# Tuning a minibinder against a RimI-like acetylase

We start with a 64-residue minibinder that rests its helices against the target and runs its tail alongside the target's strands. That target is a ribosomal protein S18 acetylase RimI-like enzyme from Hydrotalea. Nothing here comes from a measurement; every structure and every effect is predicted.

The target: MQNNIALPELSLRPCTPADSQFFYELKKLVLFHYVQAIWGWDEQVQQQFHADNFHPNQTQIILWQAQPVGTIELLEDNEKIFISSLYIHPDYQNKKIGSFLVQQQIHKAKASGKKVALEVLRLNTRAQKLYSALGFVTIPNNDTIKLYMQNNCTS

The starting binder: MHLSDEEFRRKFRKYFRRVIRRYLHRELGAPPDLTEAEALRKYPEEELRAALEGFLSEFRTAGG

Modelled complex:
């Protein structure tokens, strides 16, 4: 009996410039209501913002049964693995893909004596609860939009 | 995120009319036709900086 050890449908590949439109549409699907609530959504601004900030070399495309369903961006230094962004298409959020990928980073960090850190929108209470359940705690900061959360990876 | 003075000036000008002015209007009751010069006179730079930096950091989140 296997207790969710693997997700055989799940794989990752490097992001390339050809993925730009997919990444934009995914960010729009995931972030629209937060951005609308805080600043309002302006399509021209968001397209330009994406063009200015699209840096594919630190991003991986998340595939479910070979279909692009998400993105994850990871930055690593001597002290921590930082999950700079993690977006999962809404139709695939009930498959524990995000949870699985974050747990992989926790295991990797523990093996190398590092922490895992991330930022999550203050308005995104669902994600905050998920990360708390995985052992992340909020570290106080001055950012009125995002929380900084960290897992020390000590069992 | 902390922008240098030069980066702040450049990005504030770039995003003022479509992002920052709308934010100031909706959240602080500023006139909808507020100019960039008027905004710089009426609001502390620290507050304008926080609004811009909050907007610029929105896509870097583990929320998906």
């Amino acid at each position: 009996m296997q207790n969710n050890i693997a997700l055989p449908e799940l794989s990752l590949r490097p992001c390339t410039p050809a993925d730009s439109q997919f990444f934009y549409e995914l960010k729009k699907l995931v972030l629209f209501h937060y951005v609308q609530a805080i600043w309002g959504w302006d399509e021209q601004v968001q397209q330009q913002f994406h063009a200015d900030n699209f840096h594919p070399n630190q991003t991986q495309i998340i595939l479910w049964q070979a279909q692009p369903v998400g993105t994850i961006e990871l930055l690593e230094d001597n002290e921590k693995i930082f999950i700079s962004s993690l977006y999962i298409h809404p139709d695939y959020q009930n498959k524990k893909i995000g949870s699985f990928l974050v747990q992989q980073q926790i295991h990797k960090a523990k093996a190398s004596g590092k922490k895992v850190a991330l930022e999550v929108l203050r308005l995104n209470t669902r994600a905050q609860k998920l990360y708390s359940a995985l052992g992340f705690v909020t570290i106080p900061n001055n950012d009125t939009i995002k929380l900084y959360m960290q897992n020390n990876c000590t069992s | 995120m902390h922008l240098s003075d030069e980066e702040f000036r450049r990005k504030f000008r770039k995003y003022f009319r479509r992002v920052i002015r709308r934010y100031l209007h909706r959240e602080l009751g500023a006139p909808p036709d507020l100019t960039e010069a008027e905004a710089l006179r009426k609001y502390p730079e620290e507050e304008l900086r926080a609004a811009l930096e909050g907007f610029l950091s929105e896509f870097r989140t583990a929320g998906g």

On the helical side, binder Y15, V19, Y23, F55 and L56 cover a greasy surface formed by target W39, V45 and F49. Nearby, binder R18 and R22 form salt bridges with target D42, and binder K14 pairs with target D52. In the tail, binder F59 sits among target K27, L31, Q46 and F49, while residues 61 to 64 make backbone hydrogen bonds to target S84, L86 and E119.

Each step makes one mutation in the best binder so far, which we'll call the baseline.

## 1. L56→F

The L56→F variant's predicted grip on the target is looser than before. The leucine, in the binder's fourth helix, leans against target F49. Phenylalanine is also hydrophobic, but its larger, flatter shape may not fit. The variant can't be placed reliably on the target, so that remains a guess. We keep the leucine.

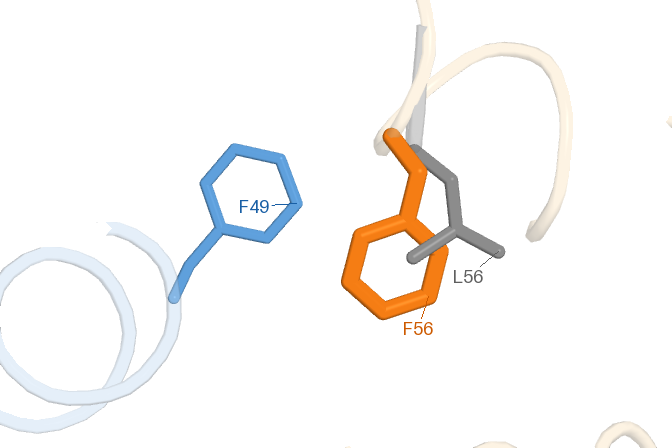
Binder L56→F beside target F49, with the old side chain in gray, the new one in orange and the target in blue. Here and below, any dashes link polar atoms that lie close in one sampled model; the description keeps to bonds found in a majority of the models.

## 2. Y15→F

Our comment on Y15→F: it seems to hurt predicted binding. This tyrosine in the first helix rests on target V45, and the mutation removes only its hydroxyl. That packing contact doesn't explain the loss, and the variant's placement is too uncertain to tell us more. The tyrosine stays.

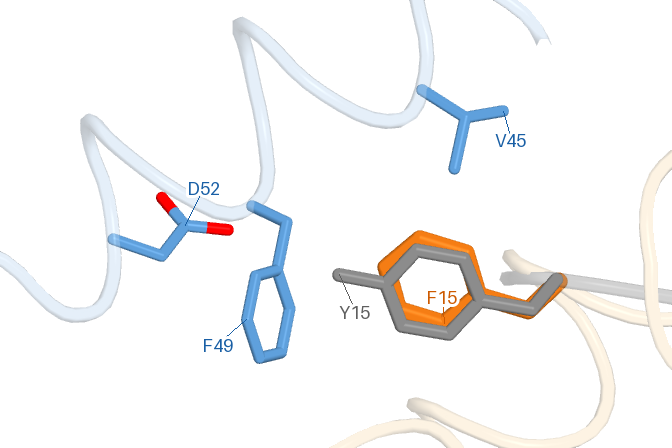
Binder Y15→F with target V45, F49 and D52.

## 3. R22→Q

The short version for R22→Q: likely no change in predicted binding. Arginine reaches from the second helix to form a salt bridge with target D42, whereas glutamine only grazes target W39. Perhaps the bridge is dispensable because binder R18 also pairs with that aspartate. A tie leaves the baseline as it is.

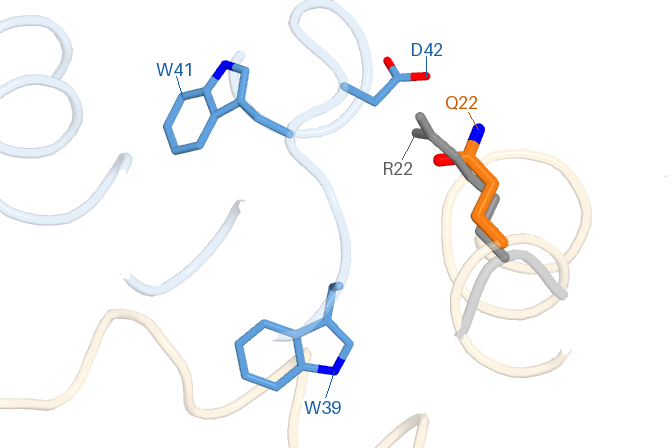
Binder R22→Q near target W39, W41 and D42.

## 4. F59→V

F59→V versus the baseline: weaker, by prediction. In the binder's tail, phenylalanine touches target K27, L31, Q46 and F49, and its backbone hydrogen-bonds to target Y87. No trustworthy arrangement emerges for the valine variant. Plausibly, the small side chain gives up the ring's packing and offers nothing in exchange. We leave it behind.

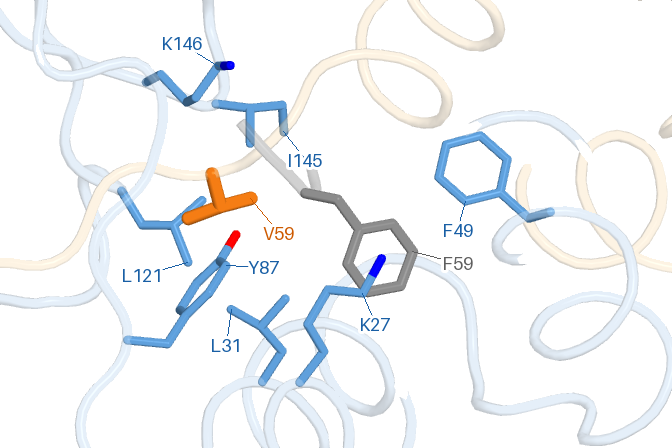
Binder F59→V, laid onto the earlier design's pose, among target residues including K27, L31, F49 and Y87.

## 5. R60→A

Let's talk about R60→A. It is predicted to hurt binding to the target. This tail arginine hydrogen-bonds to target K146 through its backbone, which alanine could also do, so the contact doesn't account for the result. How the variant would sit is unclear, and we keep the arginine.

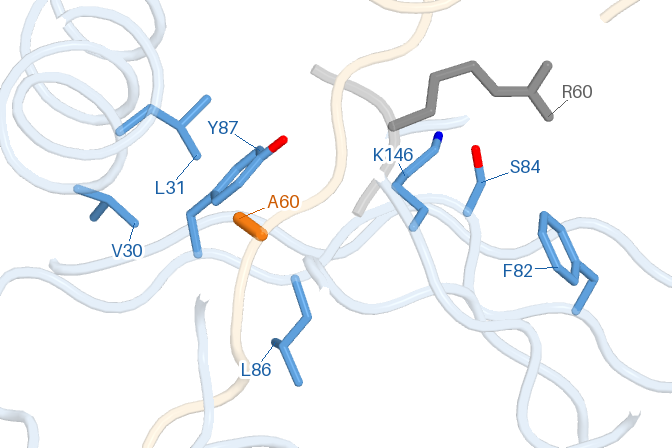
Binder R60→A, superimposed on the earlier pose, with target residues including F82, S84 and K146.

## 6. T61→H

The T61→H variant's modelled grip is no tighter or looser than before. Histidine gives up threonine's packing against target Y87 and its hydrogen bonds to the backbone of target E119 and L121, settling against target L31 and L121 instead. The tail's backbone bonds to target S84 and L86 survive, and they may be what matters here. The baseline is unchanged.

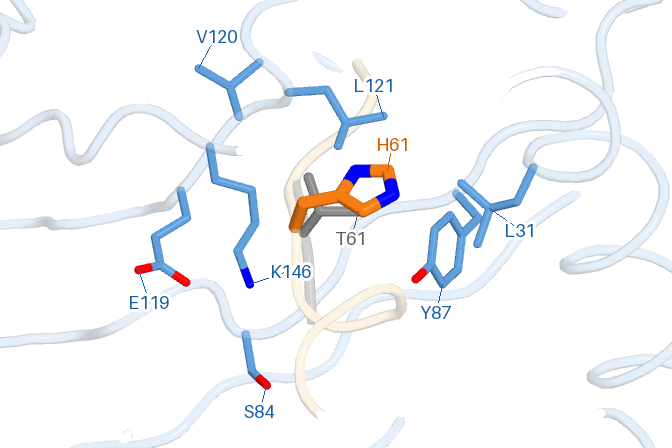
Binder T61→H among target residues including L31, S84, Y87 and L121.

## 7. K14→M

A note on K14→M: it seems not to matter for predicted binding. Lysine in the first helix pairs with target D52, while methionine finds no lasting partner. Salt bridges near water often contribute little, since both charges are already well solvated, and that may apply here. We stay with lysine.

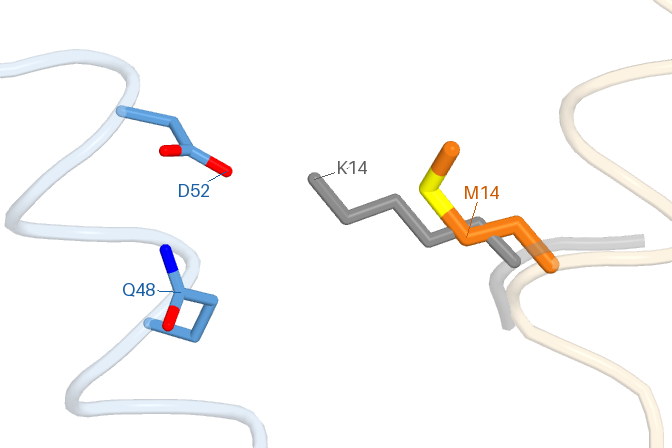
Binder K14→M beside target Q48 and D52.

## 8. L56→H

In short, L56→H is expected to bind worse. We are back at the fourth-helix leucine that touches target F49, and again the variant has no dependable placement. Both phenylalanine and the more polar histidine fall short, which suggests that a ring suits this spot less well than leucine does. Leucine remains.

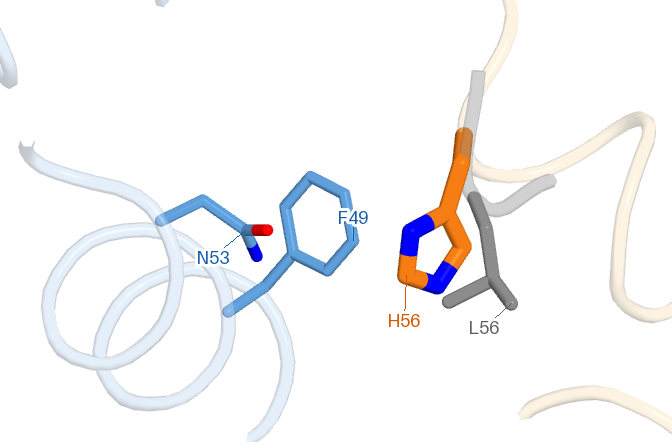
Binder L56→H, laid onto the earlier pose, near target F49 and N53.

## 9. F59→D

F59→D against the baseline: far stronger predicted binding. Aspartate still touches target K27 and F49 and keeps the backbone hydrogen bond to target Y87. It loses the ring's contacts with target L31 and Q46, but adds a salt bridge to target K27. Further along the tail, binder G64 loses its backbone bond to target L86.

Compare this with valine. Both are smaller than phenylalanine, but only aspartate answers the lysine's positive charge, so charge pairing is the likely source of the gain. D59 enters the baseline.

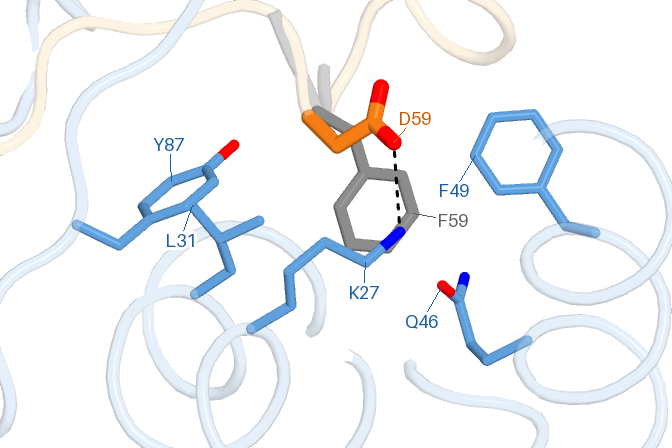
Binder F59→D with target K27, L31, Q46, F49 and Y87.

## 10. E53→R

Let's turn to E53→R. It doesn't appreciably change computed binding. The mutation reverses a charge in the fourth helix, but neither glutamate nor arginine holds a steady contact with the target, which probably explains the indifference. We keep the glutamate.

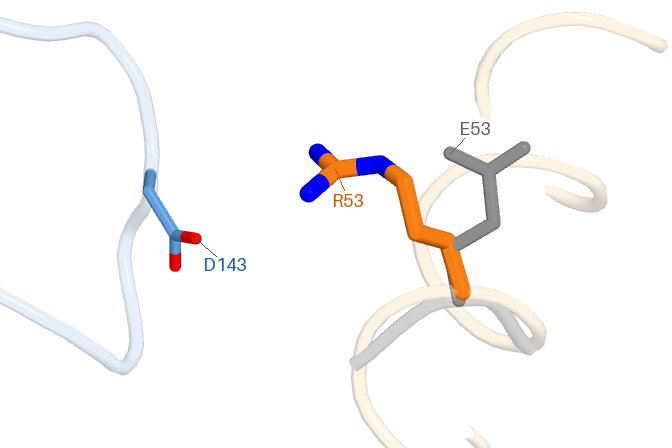
Binder E53→R shown with target D143.

## 11. E58→Q

The E58→Q variant's predicted grip is much tighter than before. In the current baseline, this glutamate at the start of the tail lies against target V35, W39 and F49 and hydrogen-bonds to target Q46. Glutamine keeps all but the W39 contact and adds a backbone hydrogen bond to target Y34.

The neighbours adjust too. Binder A51 gains a backbone hydrogen bond to target W39, and binder R60 meets target F82. Binder F55 and D59 lose their packing against target F49, and binder T61 loses its bond to target L121.

A reasonable reading is that a charge is costly in such hydrophobic surroundings, while a neutral amide can hydrogen-bond without that cost. We carry Q58 forward.

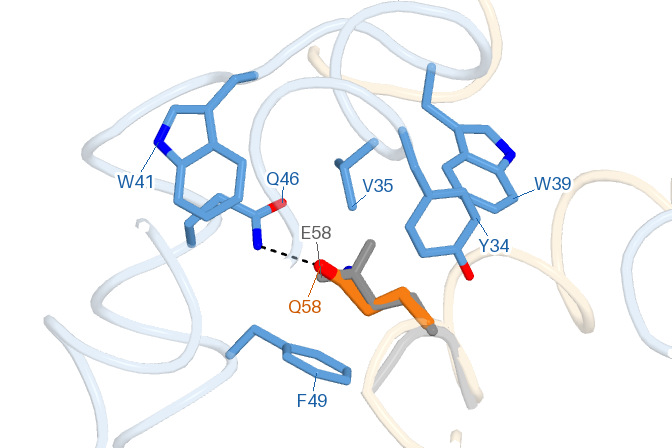
Binder E58→Q among target Y34, V35, W39, W41, Q46 and F49.

## 12. E27→Q

Our comment on E27→Q: it seems to help predicted binding. Binder E27, in the second helix, only brushes target A37 and I38, but glutamine hydrogen-bonds to the backbone of both. An amide can donate hydrogen bonds to backbone carbonyls and a charged carboxylate cannot, which may be the difference. Q27 joins D59 and Q58 in the baseline.

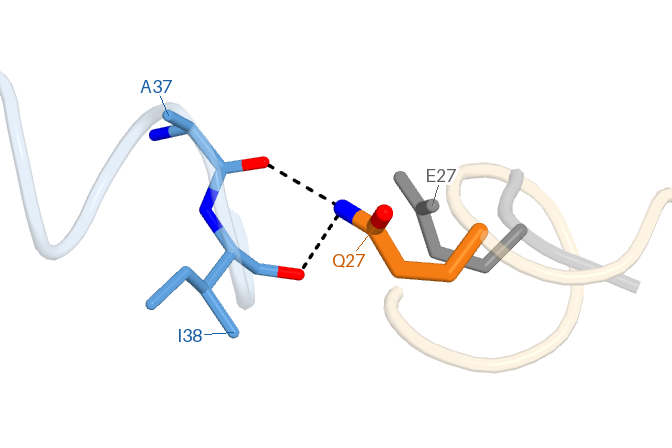
Binder E27→Q beside target A37 and I38.

## 13. V19→R

The short version for V19→R: binding is expected to be far worse. Valine, in the loop before the second helix, nestles against target W39. Arginine instead lies along target D42 and V45 and hydrogen-bonds to the backbone of target G40. Binder Q58 picks up target W39, but binder R18 lets go of target Q44, and binder Q27 loses its bond to target I38.

The long, charged side chain apparently sacrifices a compact hydrophobic contact and unsettles its neighbours. Valine stays.

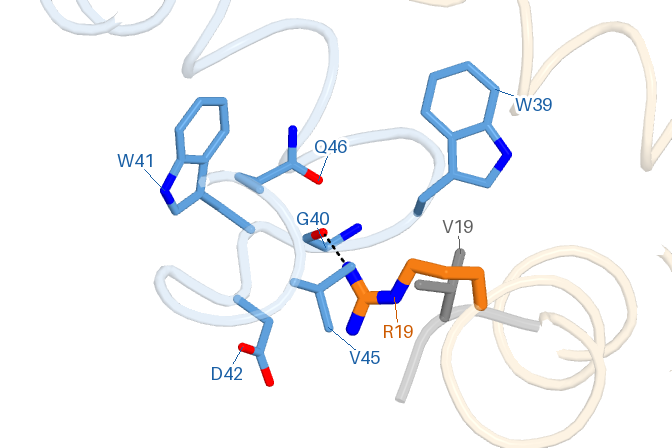
Binder V19→R with target residues including W39, G40, D42 and V45.

## 14. T61→V

T61→V versus the baseline: about equivalent in predicted binding. Valine keeps the backbone bonds to target S84 and L86 and adds packing against target L121 and K146, while binder R60 gains contact with target S84. Threonine, histidine and valine all fare similarly, supporting the idea that this tail position works mainly through its backbone. We retain threonine.

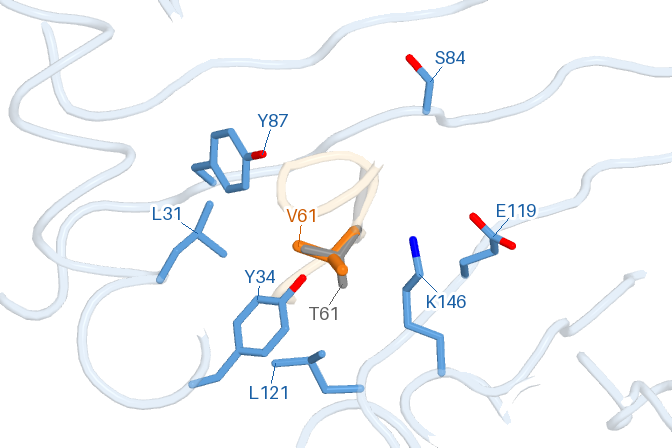
Binder T61→V among target residues including S84, Y87, L121 and K146.

## 15. S57→D

Let's talk about S57→D. It hurts modelled binding. Serine, at the end of the fourth helix, makes a backbone hydrogen bond to target K146. You might expect aspartate to pair with that lysine, yet it hardly touches it, and binder Q58 loses its bond to target Y34.

Binder F55, L56 and T61 gain contacts with target Q46, F49 and Y87, respectively, so the segment seems to shift into a less favorable fit. We keep serine.

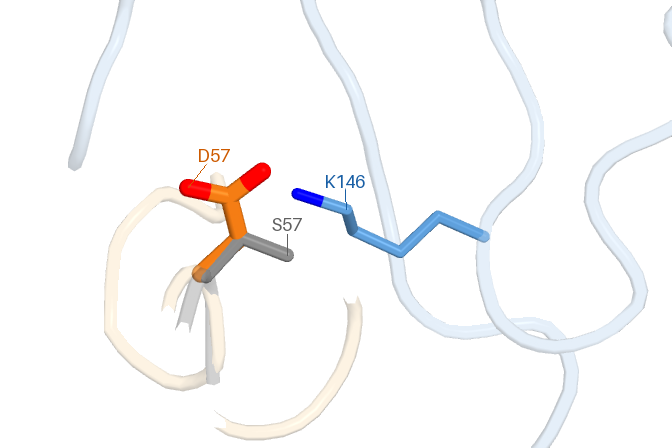
Binder S57→D beside target K146.

## 16. Y15→L

With Y15→L, the computed grip is about as tight as before. Leucine makes no persistent contact where tyrosine touched target V45. Binder K14 also loses its bridge to target D52, while binder D59 regains target F49. The ring looks dispensable here, although phenylalanine did worse on an earlier baseline, and the contacts don't resolve that puzzle. The baseline keeps tyrosine.

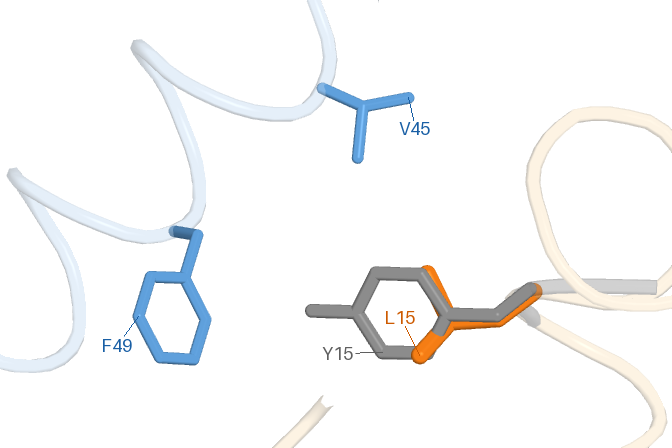
Binder Y15→L near target V45 and F49.

## 17. R26→M

A note on R26→M: it seems to make no difference to predicted binding. Arginine in the second helix hydrogen-bonds to the backbone of target Q36, while methionine just skims target residues 36 to 40. Either that bond is worth little or the light contacts make up for it. Arginine remains.

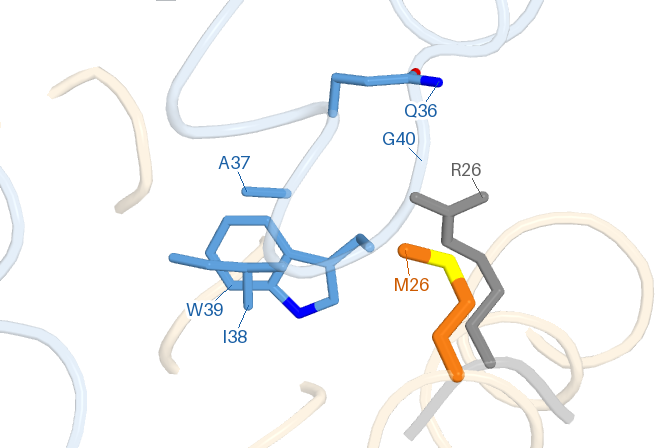
Binder R26→M along target Q36, A37, I38, W39 and G40.

## 18. A62→W

In short, A62→W is predicted to bind far worse. This tail alanine tucks against target L118 and Y131, with backbone hydrogen bonds to target E119 and Y131. Tryptophan contacts target L86, G98, L130 and Y131, but both hydrogen bonds disappear. Binder Q58 also loses its hold on target Y34, V35 and F49.

Fresh packing by binder Y23, L56 and R60 doesn't compensate. The bulky ring probably pushes the tail out of position, and we keep alanine.

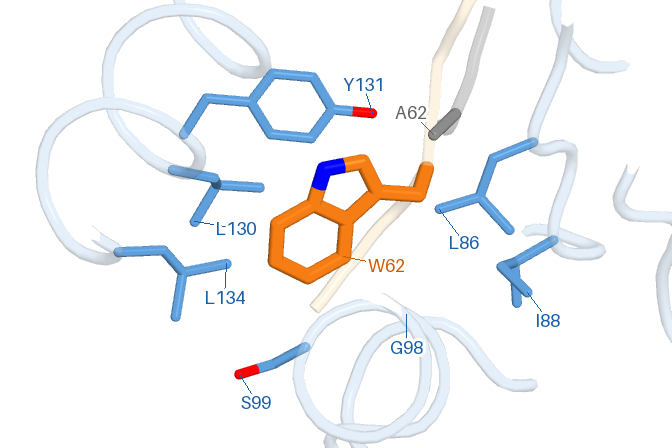
Binder A62→W, with the old binder laid onto the new pose, among target residues including L86, G98, L130 and Y131.

## The resulting design and what the target wants

The best design carries E27→Q + E58→Q + F59→D, and is predicted to bind far better than the starting one, with a confidently modelled interface.

Its sequence: MHLSDEEFRRKFRKYFRRVIRRYLHRQLGAPPDLTEAEALRKYPEEELRAALEGFLSQDRTAGG

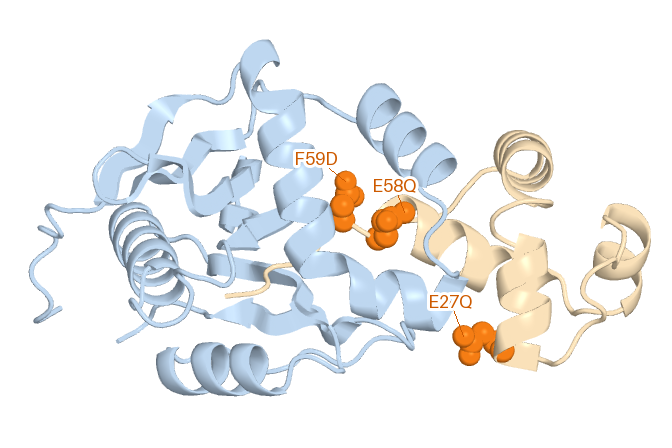
The whole final complex, with the target in pale blue, the binder in pale orange and the side chains that differ from the start as orange spheres.

The predictions favor a hydrophobic core with well-matched polar groups around it. Binder V19, Y23 and F55 cover target W39, with F55 also reaching target V45 and F49. At binder position 59, the preference is for aspartate, facing target K27. At binder positions 58 and 27, neutral glutamine beats glutamate, in one case amid hydrophobic side chains and in the other beside the target's backbone.

In the tail, the predictions favor preserving backbone hydrogen bonds: binder S57 and R60 to target K146, binder T61 to target S84 and L86, and binder A62 to target E119. Small alanine suits position 62, while position 61 accepts several side chains. Binder positions 14, 22, 26 and 53 each tolerate the one replacement tried, and position 15 gives mixed results.

What the predictions advise against in the binder is arginine at 19, a ring at 56, aspartate at 57, valine at 59, alanine at 60 and tryptophan at 62. The largest predicted losses, at 19 and 62, both come from putting a big side chain where a small one already fits.